Nanobody mutants against the transcriptional antiterminator Rof

The target is the transcriptional antiterminator Rof from Xanthomonadales.

Target sequence: MPAMPDTPVPYVPINCEFHDVLEATATRRATVVIRFLDDAGLPQQRDTRIVTLSARDGIEYAELATGERVRLDRLLDVDGTALADFATPE

Starting nanobody (VHH), numbered sequentially along the chain: EVQLVESGGGLVQPGRSLTLSCAASGFTSPIVYIGWYRQAPGKQRELVAAIIGGRLIYADSVKGRFTISRDNAKNSIYLQMNSLRPEDTALYYCAAITSSNLNSLYWGQGTQVTVSS

In silico complex, binder last:
Amino acid sequence: MPAMPDTPVPYVPINCEFHDVLEATATRRATVVIRFLDDAGLPQQRDTRIVTLSARDGIEYAELATGERVRLDRLLDVDGTALADFATPE
Amino acid sequence: EVQLVESGGGLVQPGRSLTLSCAASGFTSPIVYIGWYRQAPGKQRELVAAIIGGRLIYADSVKGRFTISRDNAKNSIYLQMNSLRPEDTALYYCAAITSSNLNSLYWGQGTQVTVSS
């Protein structure tokens, strides 16, 4: 069997319970406050809706009504639910 | 007083390794995000690696070479940098977000890493 070199480093999914919060938020189509880190790693805030959750090249995104795609692993807070609430305390 | 203090920078040859440390003190609310940024001369500051909600994230340019880790007993995080390249030359900053202020980063002063023959 041929061996394939070079496997991409996989995206590590976010906590499943937080993912469920995002799915519920998208399903209910509510405009909510979303805090996240942008591509430069800087904190941003939007008052908007999550249109859908998507995946591209194994990386999961929240597609916002603003037209922005935010990696799920860069979300800080959605509708008052902080990512840290689903993680080991520091 | 809230402080992030970086250390461990220096001059190293290409292909060598270096470990950066960031010590956090004076924080009164939980840190929910902490990570390493770098800025090369004439370039924008960029995220290198971070811990958010117990998850590790890395810039594509450093995946497989850099490892971020945390020592809660010492209230510190580390960046292990292996296989260093000249393009890794930059001022490296530690930065954090607290649960009480999700809109702002606390920044350290930076530690210089220079990769040169």

All structures and binding outcomes described here are computed predictions, not measurements.

1. What does I57L/S104E do to the starting nanobody? Predicted binding is about unchanged, so the start remains the reference, the best design so far. The mutations move a side-chain branch in CDR2 and add a negative charge in CDR3. Neither design can be placed reliably on Rof, so contacts offer no explanation.

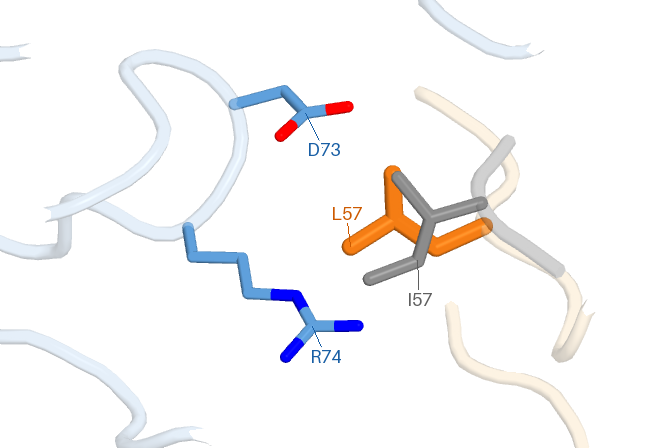
I57L is shown with Rof D73 and R74, with the old side chain in gray, the new one in orange and target residues in blue. Only one of the repeated predictions is pictured each time, with dashes for its possible hydrogen bonds; the text follows the consensus of the predictions, so the two can differ.

2. How does I52W/S104D fare? It scores below the reference. CDR2 receives a bulky indole ring and CDR3 a short acidic side chain. The binding mode remains uncertain, and the loss cannot be assigned to either mutation.

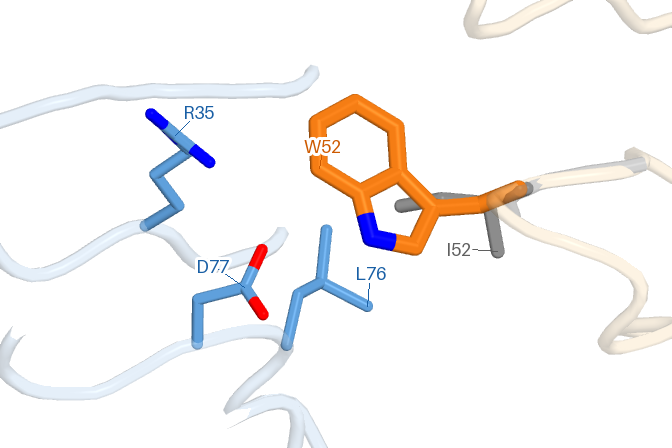
I52W is shown with Rof R35, L76 and D77, with the old binder laid onto the new pose.

3. What happens with N103L in CDR3? It is predicted to be tolerated, without a gain, and is not kept. Leucine replaces a polar amide with a hydrocarbon of similar size, but the nanobody still has no well-defined position on the target.

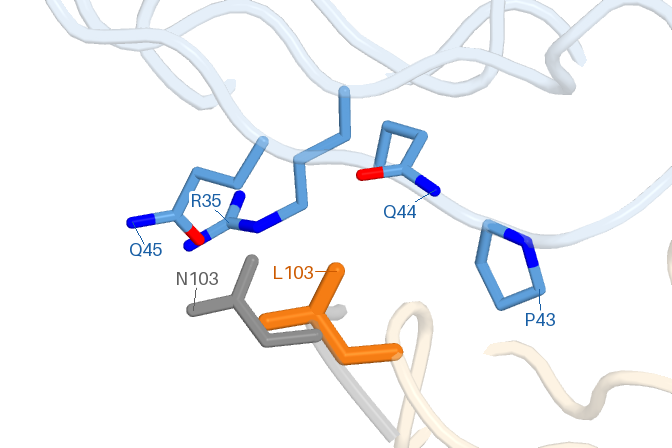
N103L appears with Rof R35, P43, Q44 and Q45.

4. And N103F, at the same position? This mutation is computed to be unfavorable. Since leucine is tolerated, the ring's size or shape may matter more than the loss of the amide, though there are no dependable contacts to support this.

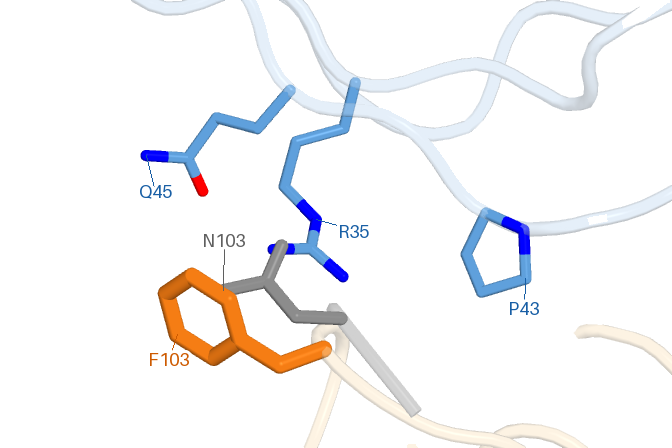
N103F appears with Rof R35, P43 and Q45.

5. What is the effect of I52H in CDR2? It is predicted to improve binding, and the mutant becomes the reference. The nanobody now has a well-defined placement, in which its H52 hydrogen-bonds to the backbone of Rof D73 and rests against Rof L76. Histidine probably suits this spot because it combines a flat packing surface with ring nitrogens that form hydrogen bonds, which isoleucine's side chain cannot do.

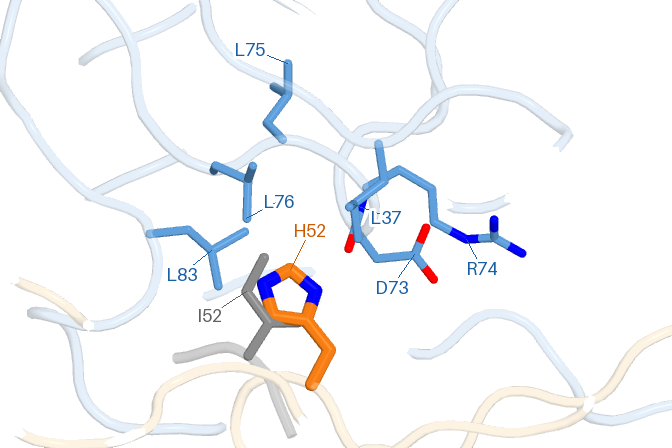
I52H is shown among Rof L37, D73, R74, L75, L76 and L83.

6. How does L56V compare with the new reference? It scores about the same and is not carried forward. In CDR2, L56 only grazes Rof M4 and V9, and the shorter valine has no lasting target contact. Those glancing interactions seem to contribute little.

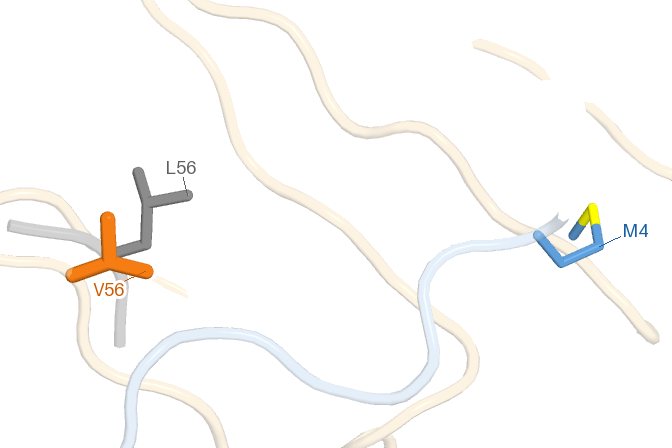
L56V is shown with Rof M4.

7. What comes of S29G/N103T? The pair is predicted to impair binding. In the reference, S29 of CDR1 makes no consistent contact, while the binder's N103 hydrogen-bonds to Rof R35 and Q45 and lies against that arginine. The mutant's placement is uncertain. Threonine may fail to reproduce the amide's bonds, but glycine could also loosen CDR1.

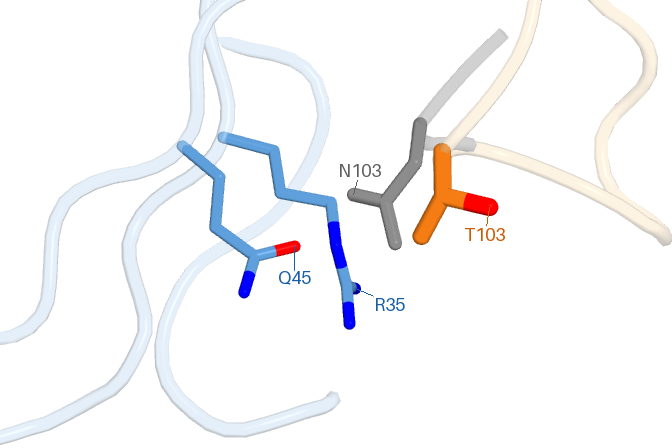
N103T is shown with Rof R35 and Q45.

8. What does G53Y do in CDR2? It is predicted to diminish binding. The binder's G53 just brushes Rof T88, and with tyrosine there the complex has no reliable arrangement. The ring may lack room, or the loop may need glycine's backbone freedom.

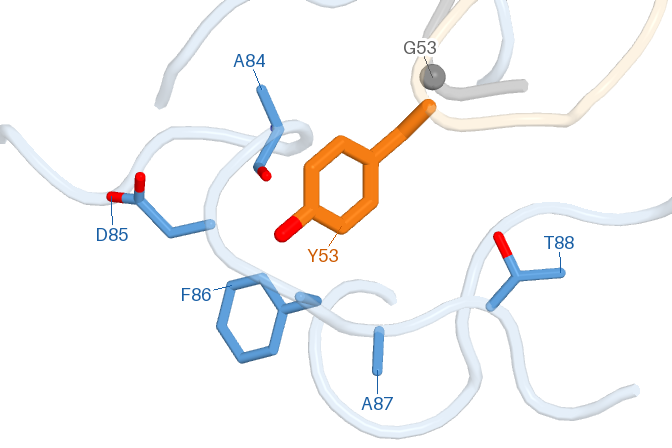
G53Y appears with Rof A84, D85, F86, A87 and T88.

9. How does the nanobody respond to L56Y? The mutation is computed to be neutral, and the reference stands. Tyrosine gives up leucine's faint contacts with Rof M4 and V9, and the binder's neighboring R55 loses a hydrogen bond to the backbone of Rof V12. With both smaller and larger residues tolerated, position 56 appears peripheral.

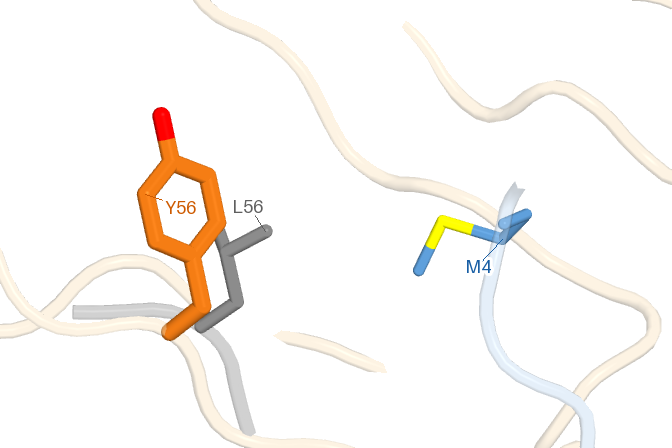
L56Y appears with Rof M4.

10. What about I57K/N103R? It is predicted to be severely damaging, and the mutant has no trustworthy placement. In the reference, the binder's I57 lies against Rof R74 and its N103 bonds to Rof R35 and Q45. Each mutation thus puts a positive charge where a target arginine is close. Repulsion is a plausible cause, although the two effects cannot be separated.

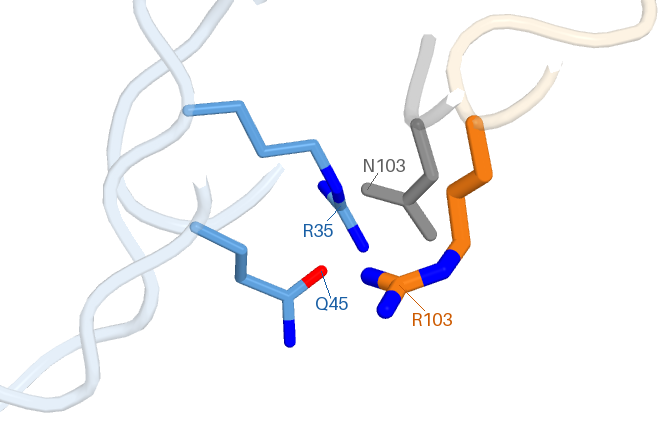
N103R is shown with Rof R35 and Q45, with the mutant laid onto the earlier design's pose.

11. Where does Y33L/I57L rank? It scores far above the reference and replaces it. In CDR1, L33 keeps the contact that tyrosine makes with Rof L37, while in CDR2 position 57 shifts from Rof R74 to D73. Elsewhere, the binder's H52 gains a hydrogen bond to the backbone of Rof L75, and its L102 settles against Rof R35 and L76. The new leucines may let the whole binding face sit more snugly, but neither can take the credit alone.

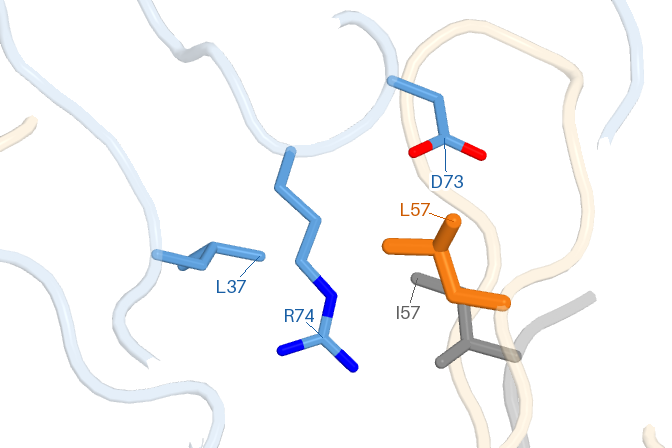
I57L is shown with Rof L37, D73 and R74.

12. What follows from L102T/N103S in CDR3? The pair is computed to be unfavorable. In the reference, the binder's L102 nestles against Rof R35, L76 and D77, and its N103 hydrogen-bonds to Rof R35 and Q45. Neither replacement stays in contact with the target. Both are probably too short to reach these strand residues, though their separate costs are unknown.

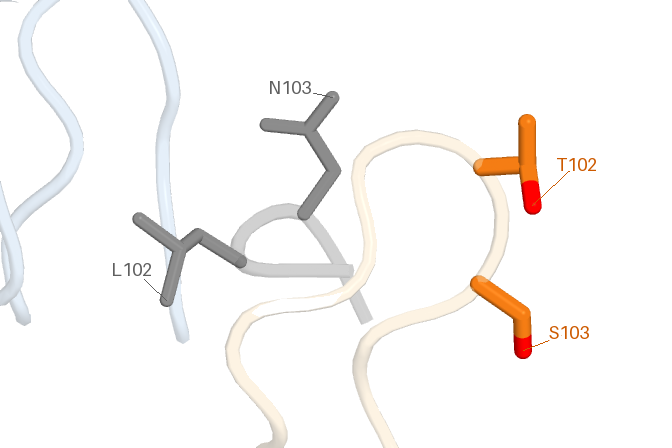
L102T/N103S is shown without target residues, with the old binder laid onto the new pose.

13. How does L57Y fare? It is predicted to impair binding greatly. Tyrosine trades leucine's contact with Rof D73 for packing and a hydrogen bond with Rof R74. Meanwhile, the binder's L33 parts from Rof L37, its H52 loses the bond to Rof L75, and its L102 leaves Rof L76. The larger ring seems to disturb the wider fit by more than a local hydrogen bond can repay.

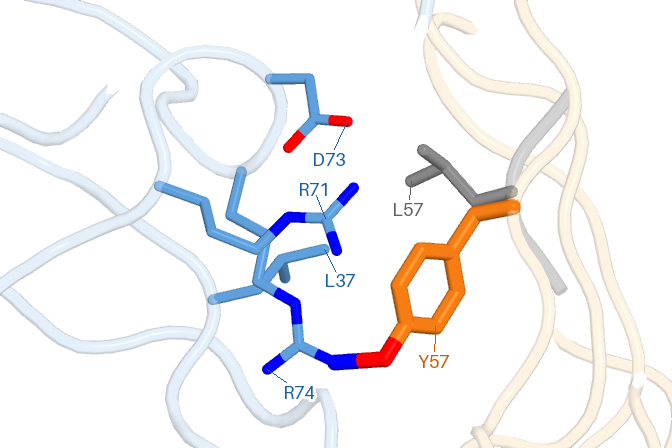
L57Y appears with Rof L37, R71, D73 and R74.

14. What does L105Y bring to CDR3? The mutant scores far below the reference. Leucine contacts Rof P43, and tyrosine keeps that contact while also reaching Rof L42 and hydrogen-bonding to the backbone of Rof G41. However, the binder's L102 loses Rof L76 and its framework W107 loses Rof L42. Tyrosine may be making its contacts at the expense of more useful hydrophobic packing by its neighbors.

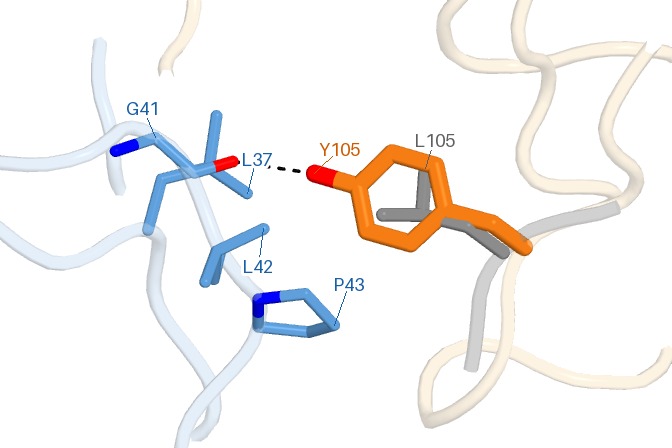
L105Y appears with Rof L37, G41, L42 and P43.

15. What is the result of V32A/L102V? It is predicted to diminish binding. In CDR1, V32 sits against Rof A84, which alanine hardly reaches. In CDR3, V102 retains leucine's contacts with Rof R35 and L76 but not with D77. Both mutations trim a nonpolar side chain, so looser packing at either site could explain the loss.

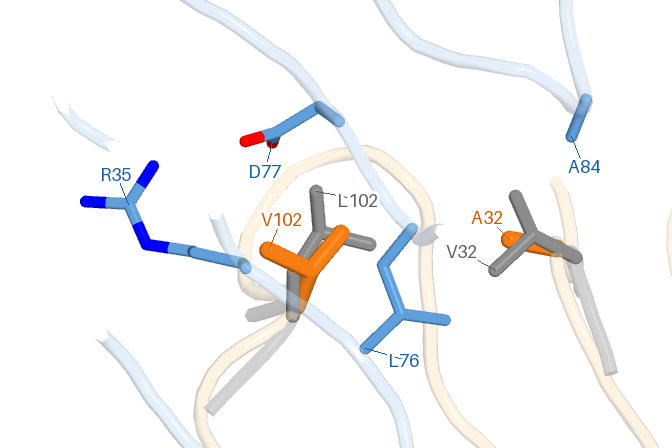
V32A/L102V is shown with Rof R35, L76, D77 and A84.

16. How does L57V compare? It is computed to be unfavorable. Valine meets Rof R74 instead of D73, as isoleucine does in the earlier reference, and the binder's L102 loses Rof L76. Since valine and tyrosine each fall short as single mutations, leucine's particular length and branching appear to suit this helical part of Rof.

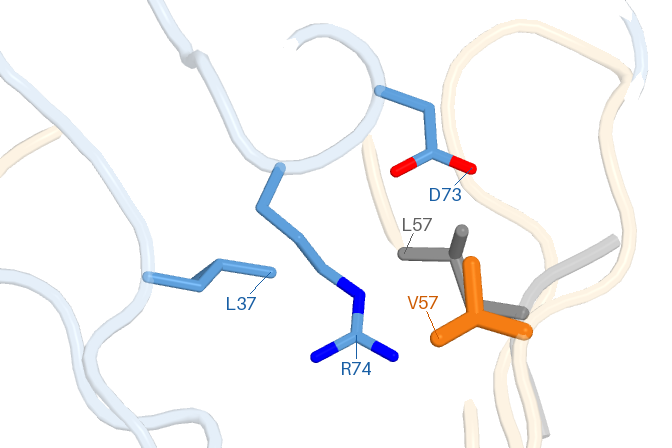
L57V is shown with Rof L37, D73 and R74.

17. What happens with L102F? It is predicted to be tolerated, scoring about level with the reference, so leucine stays. Phenylalanine preserves the contacts with Rof R35, L76 and D77 and extends to Rof A82. The site evidently has room for a larger hydrophobic group, but the extra contact brings no clear computed benefit.

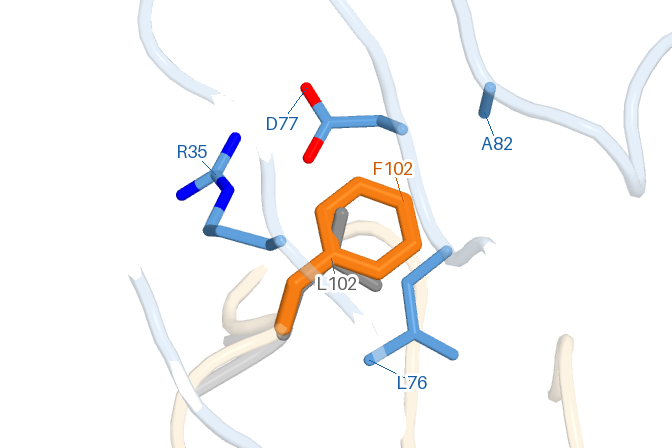
L102F appears with Rof R35, L76, D77 and A82.

18. What does R55I do in CDR2? It is predicted to boost binding, and the mutant becomes the reference. Arginine hydrogen-bonds to the backbone of Rof P13 and leans on Rof I14. Isoleucine gives up that bond, keeps the I14 contact and adds one with Rof D73. A compact hydrophobic side chain may fill this space better than a long, flexible one whose charge is costly to shield from water.

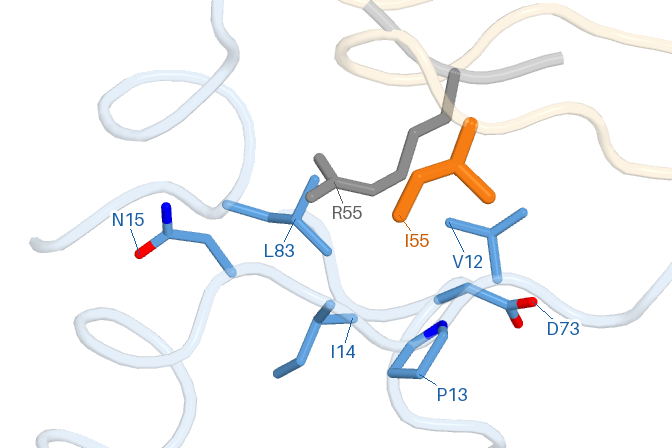
R55I is shown among Rof V12, P13, I14, N15, D73 and L83.

19. What is the effect of G53D? It is computed to be strongly unfavorable. Glycine only skims Rof L83, A84 and A87, whereas aspartate presses against A84, and the binder's neighboring H52 loses its contact with Rof L83. Together with G53Y, this suggests that a side chain here crowds the interface or distorts the loop carrying H52.

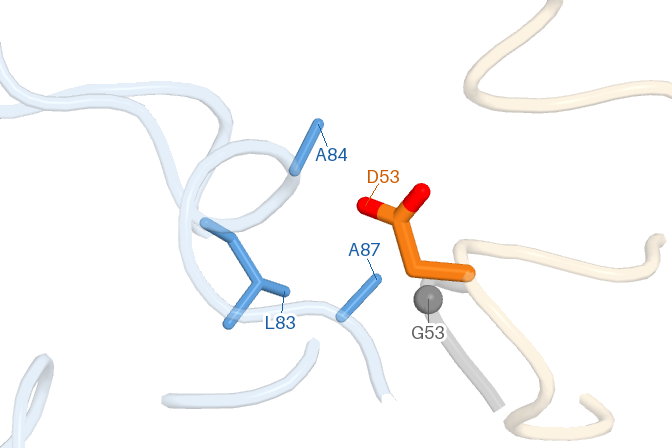
G53D is shown with Rof L83, A84 and A87.

The best design overall is mutant 18, which carries Y33L/I52H/R55I/I57L. It scores far above the start, and its interface is predicted with confidence.

Its sequence: EVQLVESGGGLVQPGRSLTLSCAASGFTSPIVLIGWYRQAPGKQRELVAAIHGGILLYADSVKGRFTISRDNAKNSIYLQMNSLRPEDTALYYCAAITSSNLNSLYWGQGTQVTVSS

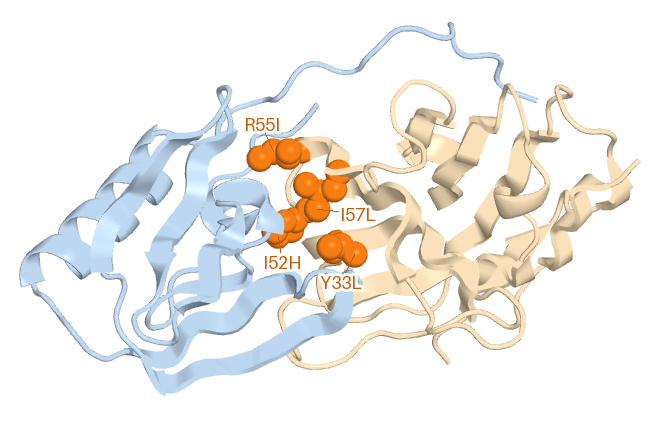
The whole final complex is shown with Rof in pale blue, the nanobody in pale orange and the side chains of Y33L/I52H/R55I/I57L as orange spheres.

What does Rof want from a binder? The predictions favor a closely fitted CDR2 against the target's stretch from D73 to L76. Histidine at binder position 52 bonds to the backbone of Rof D73 and L75 while touching Rof R74, L76 and L83. Around it, they favor glycine at 53 and medium-sized aliphatic residues at 55 and 57: isoleucine against Rof I14 and D73, and leucine against Rof D73.

Elsewhere, the favored surface is largely hydrophobic. In CDR1, V32 and L33 meet Rof A84 and L37, respectively. In CDR3, I97 covers Rof L76, leucine or phenylalanine at 102 lies against Rof R35 and D77, and L105 meets Rof P43. The binder's N103 adds hydrogen bonds to Rof R35 and Q45, although the evidence for its importance comes mostly from paired mutations. Framework residues Y37, L47 and W107, untested here, engage Rof A40 to L42.

The predictions argue against tyrosine or aspartate at binder position 53, tyrosine at 57 or 105, and valine at 57. With less certainty about individual causes, they also disfavor shortening the side chains at 32, 102 and 103, or placing positive charges beside Rof R35 and R74. Above all, they favor side chains that preserve their neighbors' fit over those that gain a local hydrogen bond at the cost of packing elsewhere.